The target was a DUF982 domain-containing protein.

Target sequence: MENGPDKGFQQPVVISLDQGGEPIAVRNTRQATDLLLTQWPARRGPRHRDAVDACLKVLDGHRSTVDARNAFIEAAEEAGILVGESAH

Starting antibody Fv, numbered sequentially along each chain: VH: EVQLVESGGGVVQPGRSLRLSCAASGFNLDLSLMHWVRQAPGKGLEWVAVIKLFSLGKYYADSVKGRFTISRDNSKSTLYLQMNNLRAEDTAVYYCARQSFVLKDGYYTLVSGFPYWGQGTLVTVSS VL: QSVLTQPPSVSAAPGQKVTISCSGSSSNFASKLVSWYQQLPGTAPKLLIYDNDDRPSGIPDRFSGSKSGTSATLGITGLQTGDEADYYCGTGDDNGEYWVFGGGTKLTVL

Computed backbone of the complex, before any changes:
């Protein structure tokens, strides 16, 4: 990576992919991208696409990790899998 | 424009080790699921291993668990298969294959299949 | 994991239609997406069909796929001598963590 070390999210975003499934703490844009693209629930809406786009732009150095985290939270809310986000 | 080129095959004795390489070009290697698939002479395709986005997960067929390790170095655009404790039944042509995403009806979707394959490299395990 | 069963061989005359079946042994096969591959002698496999019935760019529409609950089918119409090859079905889990191929079907064009 030409842009130095990958900065993590300020605070983890906690999701659960299945009802009663093990919670996952999502700590950075690379982890979020993998979840969105390979493990996301079949019900996908505009927030999922926005989150993928935001994550890819962060990985290209064009957006902040704060933007990716916020978009990821919205996608998790849309999918009904958000368990928790840290305060703020 | 996507290209995959395997190398590192050869003839080795049972119990020895060999490392295969797959040189990749035309795409971001970290943003793909990369697979190894093998084919013994005169036999069908056998899935061997996968490495997920950003190397966040690695999974193996039961026949190779504990002996083979998939890895990649995105800075060199190269996928690897480290094969330890080789056996006669590991004799095969080894392919690397790419599984990727498409934007389908406005949504990102993982293709259920491998649109890109290398030409293969032959590993012969023989005493 | 799943076992995918294909007939070992099929044959048909040039210009005719042939179908190749692929059936899964696992109880969740109905929810799986199937892909099909052509392997000409001495070459790497080539993706013909993905997601049960989608064709990648460059694959002619005489190749088609379908799936109903317990089995998937590859159809080839307007059969040509150049279609003589081995054909494989494949499927994976929902998360891209495992994959399996069928045993393969040899197509002979007579």
């Amino acid at each position: 990576m030409e842009n130095g070390p990958d900065k993590g999210f300020q605070q983890p975003v906690v999701i659960s992919l299945d009802q009663g499934g093990e919670p996952i703490a999502v700590r950075n844009t690379r982890q979020a991208t993998d979840l969105l693209l390979t493990q996301w629930p079949a019900r996908r809406g505009p927030r999922h696409r926005d989150a993928v786009d935001a994550c890819l732009k962060v990985l290209d150095g064009h957006r902040s990790t704060v933007d990716a985290r916020n978009a990821f939270i919205e996608a998790a809310e849309e999918a009904g899998i958000l368990v928790g986000e840290s305060a703020h | 424009e996507v290209q995959l080129v395997e190398s590192g095959g050869g003839v080795v004795q049972p119990g020895r080790s060999l490392r295969l390489s797959c040189a990749a070009s035309g795409f971001n290697l970290d943003l793909s699921l990369m697979h190894w698939v093998r084919q013994a002479p005169g036999k069908g395709l056998e899935w061997v291993a996968v490495i997920k986005l950003f190397s966040l997960g690695k999974y193996y067929a039961d026949s190779v668990k504990g002996r083979f390790t998939i890895s990649r170095d995105n800075s060199k655009s190269t996928l690897y298969l480290q094969m330890n404790n080789l056996r006669a039944e590991d004799t095969a042509v080894y392919y690397c294959a790419r599984q990727s995403f498409v934007l389908k009806d406005g949504y990102y979707t993982l293709v259920s299949g491998f649109p890109y394959w290398g030409q293969g490299t032959l590993v012969t395990v023989s005493s | 994991q799943s076992v995918l069963t294909q007939p070992p061989s099929v044959s048909a005359a040039p210009g005719q239609k042939v179908t190749i079946s692929c059936s899964g042994s696992s109880s969740n096969f109905a929810s799986k997406l199937v892909s099909w591959y052509q392997q000409l002698p001495g070459t790497a496999p080539k993706l013909l069909i993905y997601d049960n019935d989608d064709r990648p760019s460059g694959i002619p529409d005489r190749f088609s796929g379908s799936k109903s609950g317990t089995s998937a089918t590859l159809g080839i119409t307007g059969l040509q001598t150049g279609d003589e090859a081995d054909y494989y079905c494949g499927t994976g889990d929902d998360n891209g963590e495992y994959w399996v191929f069928g045993g393969g079907t040899k197509l002979t064009v007579l």

All structures and binding outcomes here were predicted by computer rather than measured.

## Candidate 1: heavy-chain F101E

The predicted effect of heavy-chain F101E was negative relative to the starting design, which remained the current lead. In CDR-H3, Phe101 had rested against target Leu37 and Thr38. The mutant could not be placed reliably, but a charged carboxylate was probably a poor substitute for a ring on this largely nonpolar patch.

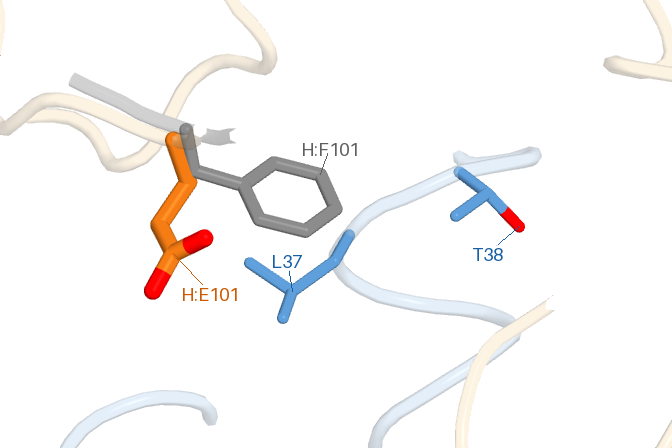
Heavy-chain F101E is shown with the old side chain in gray, the new one in orange, and target Leu37 and Thr38 in blue. These views use one predicted model apiece and draw its polar contacts as dashes; only those that persist from model to model count as bonds in the text.

## Candidate 2: heavy-chain L56E + light-chain N95T

Heavy-chain L56E + light-chain N95T was expected to reduce affinity. Leu56 in CDR-H2 had lain against target Asp34, and Asn95 in CDR-L3 against target Gln39. Glutamate might have been repelled by that aspartate, although the new geometry was uncertain and neither mutation was tested alone.

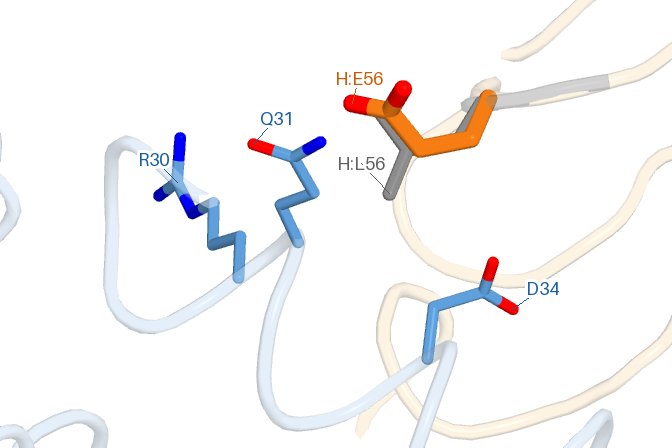
Heavy-chain L56E is shown with target Arg30, Gln31 and Asp34.

## Candidate 3: heavy-chain K52R

Heavy-chain K52R had a neutral predicted effect and was not kept. Like lysine, arginine at this CDR-H2 position formed a salt bridge with target Asp34 and a hydrogen bond to target Thr38. It no longer packed against that threonine, but heavy-chain Leu33 and Leu110 now did, suggesting an even exchange.

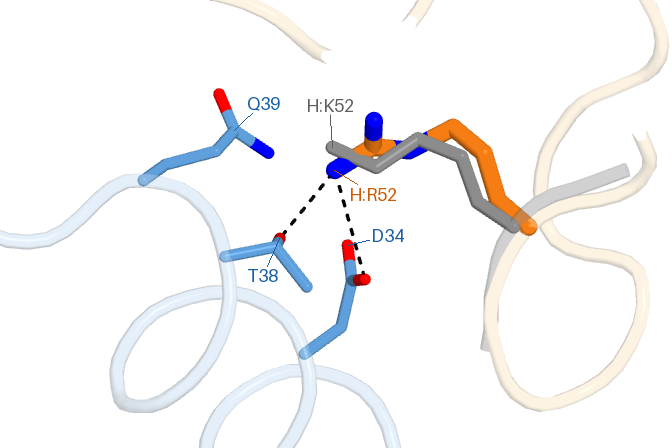
Heavy-chain K52R appears beside target Asp34, Thr38 and Gln39.

## Candidate 4: heavy-chain F54V + F101Y

For heavy-chain F54V + F101Y, the predicted effect was negative. Phe54 in CDR-H2 had covered target Arg30, Thr33 and Leu59, while heavy-chain Phe101 had met target Leu37 and Thr38. No dependable structure emerged. Valine's shorter reach was a plausible cause, but could not be separated here from tyrosine's added hydroxyl.

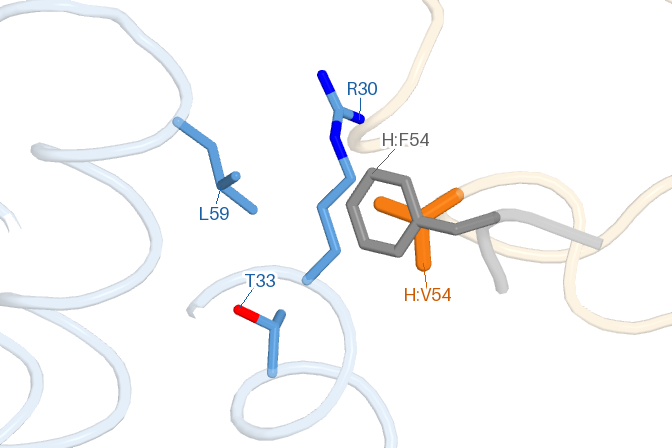
Heavy-chain F54V is drawn with target Arg30, Thr33 and Leu59.

## Candidate 5: heavy-chain Y107P

Heavy-chain Y107P was expected to lower affinity. Tyr107 in CDR-H3 had leaned on the target loop at Arg44 and Gly45. Proline removes the aromatic ring and restricts the backbone, and either change could have disturbed that fit; the mutant's contacts were unresolved.

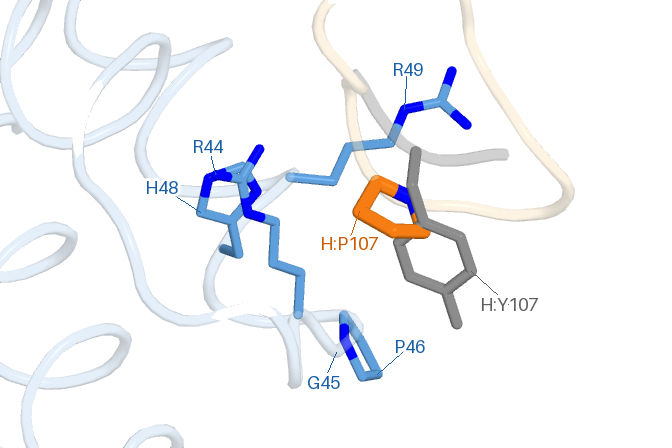
Heavy-chain Y107P is shown with target Arg44, Gly45, Pro46, His48 and Arg49.

## Candidate 6: light-chain N95S

Light-chain N95S left predicted affinity about unchanged, and the current lead stayed. Asn95 had touched target Gln39. Tolerance of a smaller polar residue hinted that this contact mattered little, though serine's placement was uncertain.

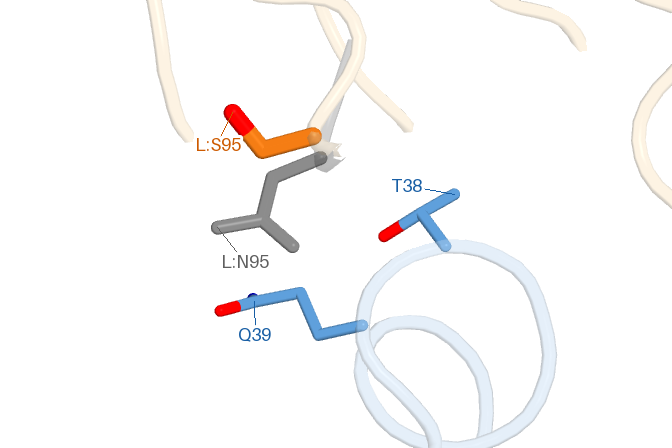
Light-chain N95S appears with target Thr38 and Gln39.

## Candidate 7: heavy-chain F54L

With heavy-chain F54L, the predicted effect was negative. Leucine preserved hydrophobicity but lacked the flat face that phenylalanine had presented to target Arg30, Thr33 and Leu59. The complex was not modelled with confidence, yet the outcome suggested that nonpolar character alone was insufficient.

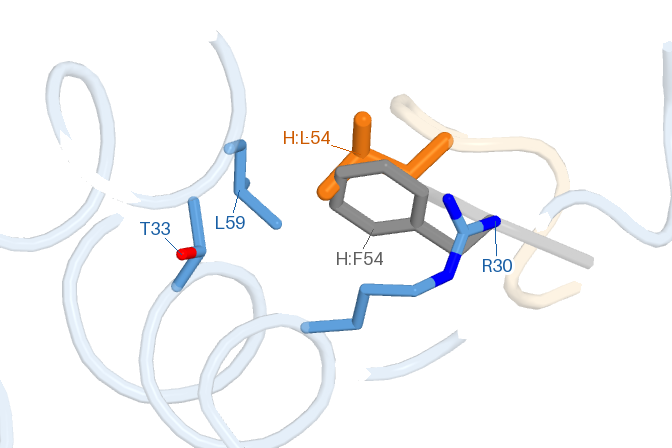
Heavy-chain F54L is shown beside target Arg30, Thr33 and Leu59.

## Candidate 8: heavy-chain F54I

Heavy-chain F54I was expected to reduce affinity. Isoleucine branches close to the backbone and probably could not span target Arg30, Thr33 and Leu59 as the ring had. Its own contacts could not be established, but the agreement with leucine pointed to a need for phenylalanine's size and shape.

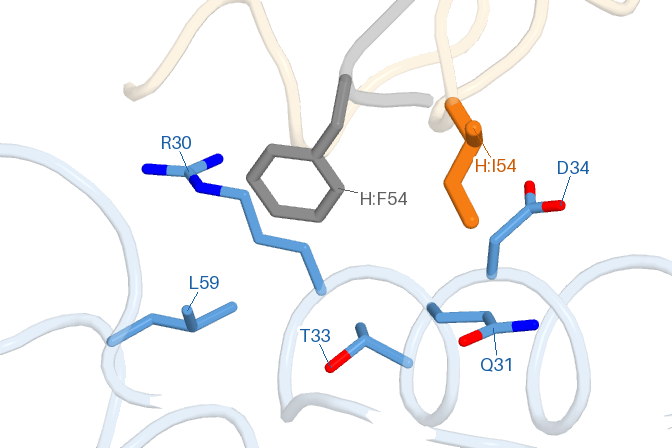
Heavy-chain F54I is drawn with target Arg30, Gln31, Thr33, Asp34 and Leu59.

## Candidate 9: heavy-chain D30E

The predicted effect of heavy-chain D30E was neutral, so the starting design remained the current lead. Asp30 in CDR-H1 had made no persistent target contact. Lengthening it while keeping the charge plausibly altered little, although the resulting pose was unreliable.

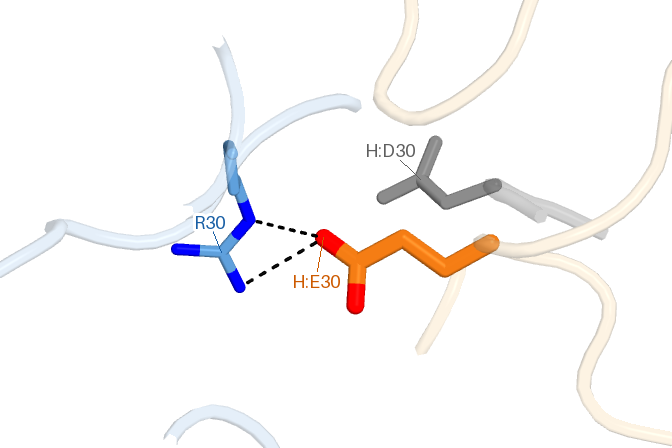
Heavy-chain D30E appears with target Arg30.

## Candidate 10: heavy-chain G106Y

Heavy-chain G106Y was expected to enhance affinity, and this candidate became the current lead. Gly106 in CDR-H3 had made a backbone hydrogen bond to target Arg49. Tyrosine exchanged it for packing against target Gly45 and Pro46. Nearby, heavy-chain Tyr107 gained contact with target His48, and heavy-chain Tyr108 gained a backbone hydrogen bond to the same histidine. Aromatic rings often sit well against proline and the exposed backbone of glycine, so the benefit probably came from a closer fit along the target loop.

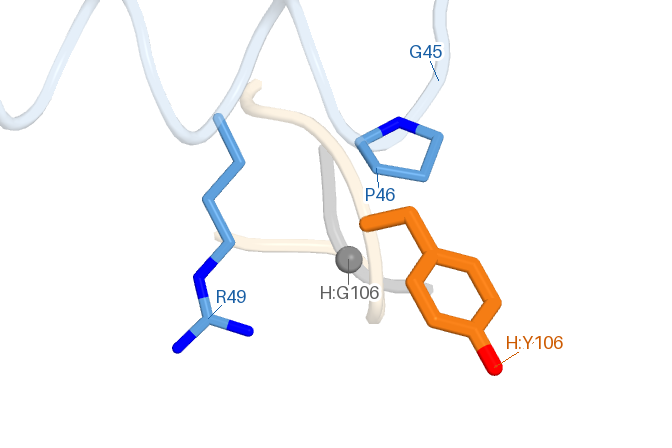
Heavy-chain G106Y is shown with target Gly45, Pro46 and Arg49, with the old binder superimposed on the new pose.

## Candidate 11: heavy-chain F101Y

Added to the current lead, heavy-chain F101Y had a neutral predicted effect and was not retained. Tyrosine kept the contact with target Leu37 but lost that with Thr38. Considered alongside the earlier glutamate, this suggested that covering the leucine was the ring's main job. It also made F54V the likelier cause in candidate 4, though the backgrounds differed.

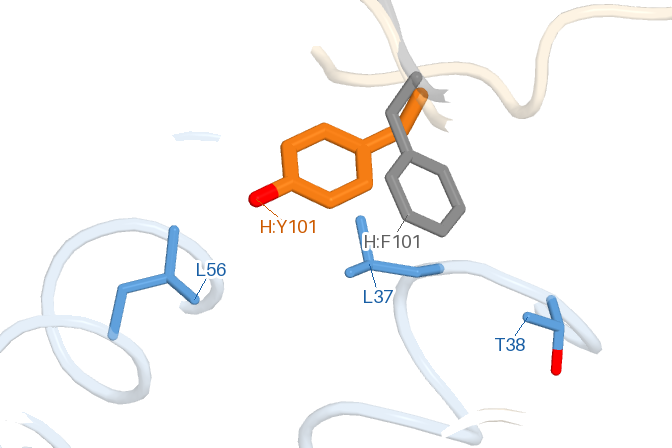
Heavy-chain F101Y is drawn beside target Leu37, Thr38 and Leu56.

## Candidate 12: heavy-chain L103W + Y107A

Heavy-chain L103W + Y107A was expected to reduce affinity sharply. Within CDR-H3, Leu103 had packed against target Arg49, and Tyr107 against target Arg44 and His48. Tryptophan may have crowded its site while alanine stripped away a broad contact surface. Without a trustworthy structure or the matching single mutants, the loss could not be assigned to either.

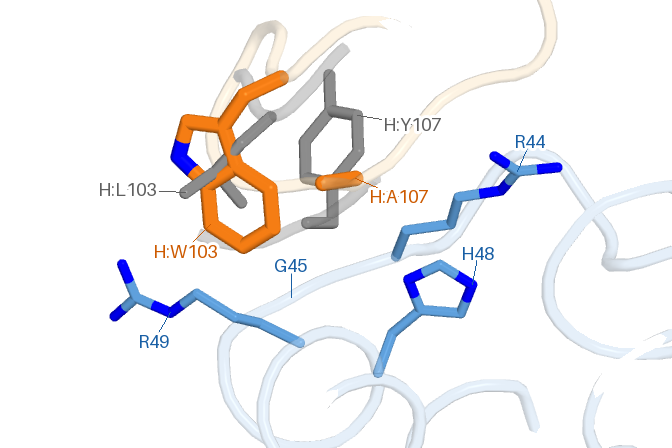
Heavy-chain L103W + Y107A is shown with target Arg44, Gly45, His48 and Arg49.

## Candidate 13: heavy-chain L56F

The predicted effect of heavy-chain L56F was positive, and it joined G106Y in the current lead. Leucine had reached only target Asp34, whereas phenylalanine also lay against Arg30 and Gln31 on the same helix. Charged and polar side chains have hydrocarbon stems on which a ring can rest, so wider coverage of this surface likely explained the gain.

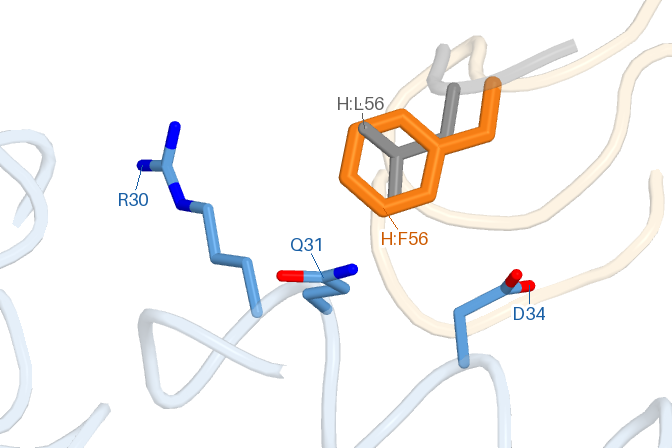
Heavy-chain L56F appears with target Arg30, Gln31 and Asp34.

## Candidate 14: heavy-chain F54Y

Heavy-chain F54Y had a negative predicted effect. Tyrosine still met target Arg30 and Leu59, but the contact with Thr33 disappeared. Accommodating the hydroxyl may have shifted the ring. Together with the aliphatic replacements, this implied a site suited to a side chain that was both aromatic and nonpolar.

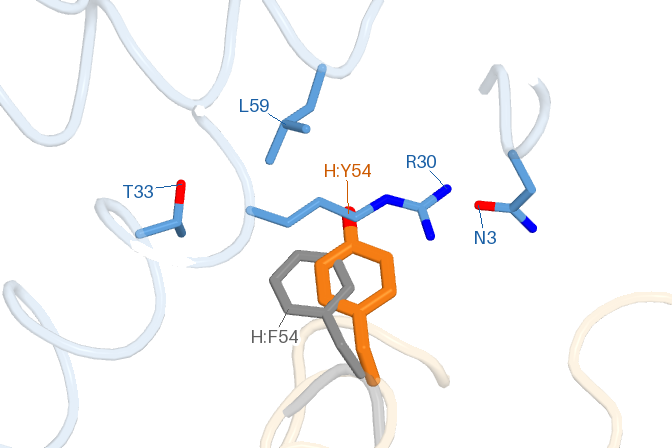
Heavy-chain F54Y is drawn with target Asn3, Arg30, Thr33 and Leu59.

## Candidate 15: heavy-chain L33Q + Y108E

For heavy-chain L33Q + Y108E, the predicted effect was strongly negative. Leu33 in CDR-H1 had only grazed target Thr38. Tyr108 in CDR-H3, by contrast, had nestled among target Leu37, Arg49, Val52 and Asp53, with a hydrogen bond to Asp53 and backbone hydrogen bonds to target Arg44 and His48. Losing that ring and bringing a negative charge near the aspartate seemed the likelier cause, but the mutations came together and the new arrangement was uncertain.

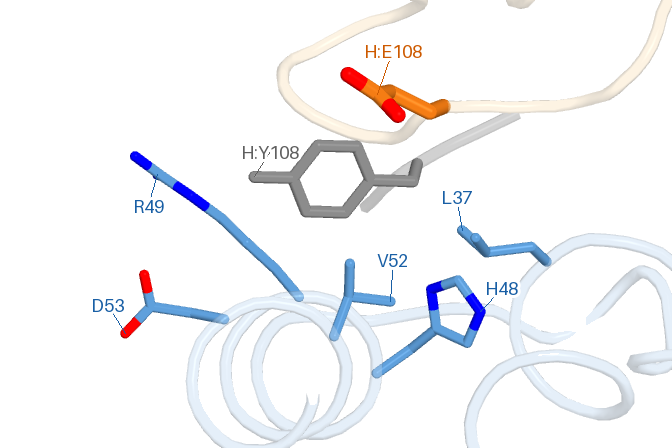
Heavy-chain Y108E is shown with target Leu37, His48, Arg49, Val52 and Asp53.

## Candidate 16: heavy-chain N28R + F54P

Heavy-chain N28R + F54P was expected to reduce affinity greatly. Asn28 in CDR-H1 had lacked a stable contact; arginine formed a salt bridge with target Asp60 but approached the like charge of target Arg30. Heavy-chain Pro54 still touched Arg30 but gave up target Thr33 and Leu59.

Elsewhere, heavy-chain Lys52 lost its hold on target Thr38, and heavy-chain Phe56 lost target Arg30. Heavy-chain Asp30, Leu53 and Ser55 respectively gained a salt bridge to target Arg30, packing against Thr38 and a backbone hydrogen bond to Asp34. These additions apparently could not offset the missing ring, the charge repulsion, or both.

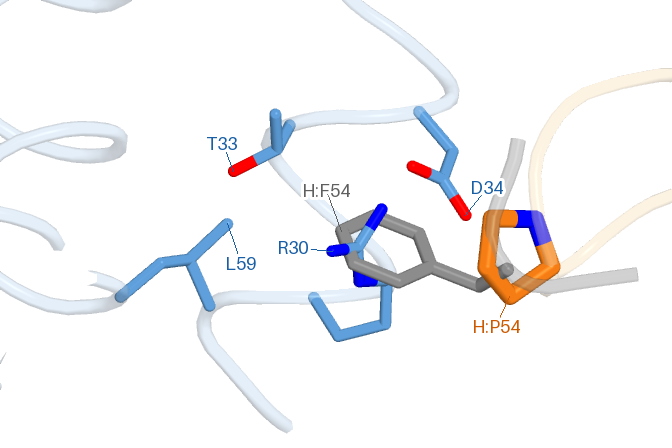
Heavy-chain F54P appears beside target Arg30, Thr33, Asp34 and Leu59.

## Candidate 17: heavy-chain V102E + light-chain G96N

Heavy-chain V102E + light-chain G96N had a positive predicted effect, and both mutations entered the current lead. Position 102 in CDR-H3 made no lasting target contact before or after. In CDR-L3, Asn96 just brushed target Thr38, where glycine had made no consistent contact. Heavy-chain Leu53 gained packing against that threonine, while heavy-chain Lys52 lost its packing and hydrogen bond there. Heavy-chain Asp105 also gained a backbone hydrogen bond to target Arg49. The mutated residues' own contacts did not explain the result. The loops may have adjusted indirectly, and neither mutation could be credited alone.

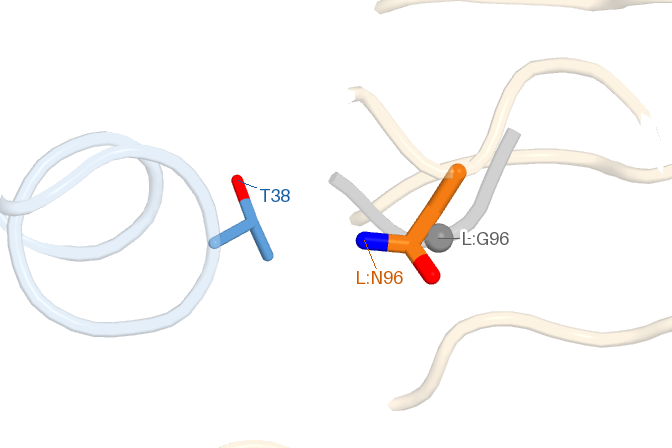
Light-chain G96N is shown with target Thr38.

## Candidate 18: heavy-chain L53N

Heavy-chain L53N was expected to reduce affinity substantially. Leu53 in CDR-H2 had sat against target Asp34, Leu37 and Thr38. The mutant's binding mode was unclear, but asparagine is close to leucine in size, so placing a polar amide on this helix face was the probable cost.

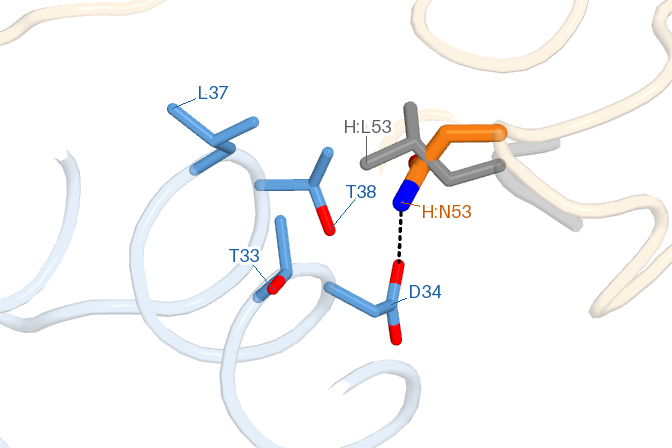
Heavy-chain L53N is drawn with target Thr33, Asp34, Leu37 and Thr38.

## Final design and what the predictions favored

Candidate 17 was the best design overall, carrying heavy-chain L56F + V102E + G106Y and light-chain G96N. Its interface was modelled confidently, and its mutations together were expected to enhance affinity greatly over the start.

Final sequence: VH: EVQLVESGGGVVQPGRSLRLSCAASGFNLDLSLMHWVRQAPGKGLEWVAVIKLFSFGKYYADSVKGRFTISRDNSKSTLYLQMNNLRAEDTAVYYCARQSFELKDYYYTLVSGFPYWGQGTLVTVSS VL: QSVLTQPPSVSAAPGQKVTISCSGSSSNFASKLVSWYQQLPGTAPKLLIYDNDDRPSGIPDRFSGSKSGTSATLGITGLQTGDEADYYCGTGDDNNEYWVFGGGTKLTVL

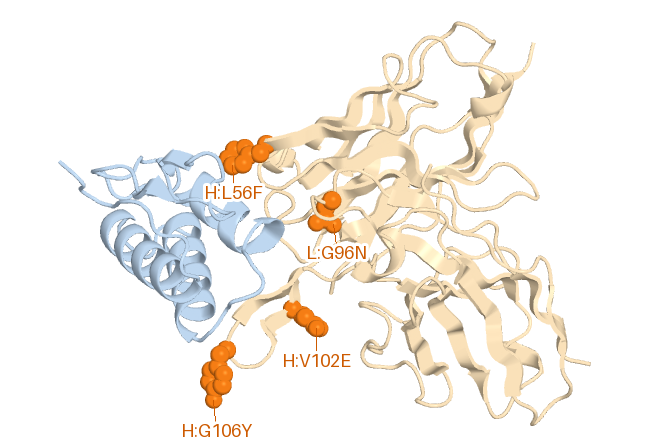
The whole final complex is shown with the target in pale blue, the binder in pale orange, and side chains that differ from the start as orange spheres.

The predictions favored aromatic and nonpolar coverage from heavy-chain CDR-H2 and CDR-H3. Along the target helix from Arg30 to Thr38, that meant a hydrophobic heavy-chain Leu53, phenylalanine at heavy-chain positions 54 and 56, and either phenylalanine or tyrosine at 101. Along the target loop and adjoining helix, from Arg44 to Asp53, it meant heavy-chain Tyr106, Tyr107 and Tyr108, supported by Leu103 and backbone hydrogen bonds. The case for heavy-chain Leu103 and Tyr108 rested on contacts and paired mutations, and heavy-chain Glu102 with light-chain Asn96 was supported only as a pair.

Conservative changes at heavy-chain positions 30 and 52 and light-chain position 95 made little predicted difference. The predictions disfavored every tested replacement of heavy-chain Phe54, even tyrosine, as well as designs that put glutamate, asparagine, proline or alanine in place of the heavy chain's main packing residues.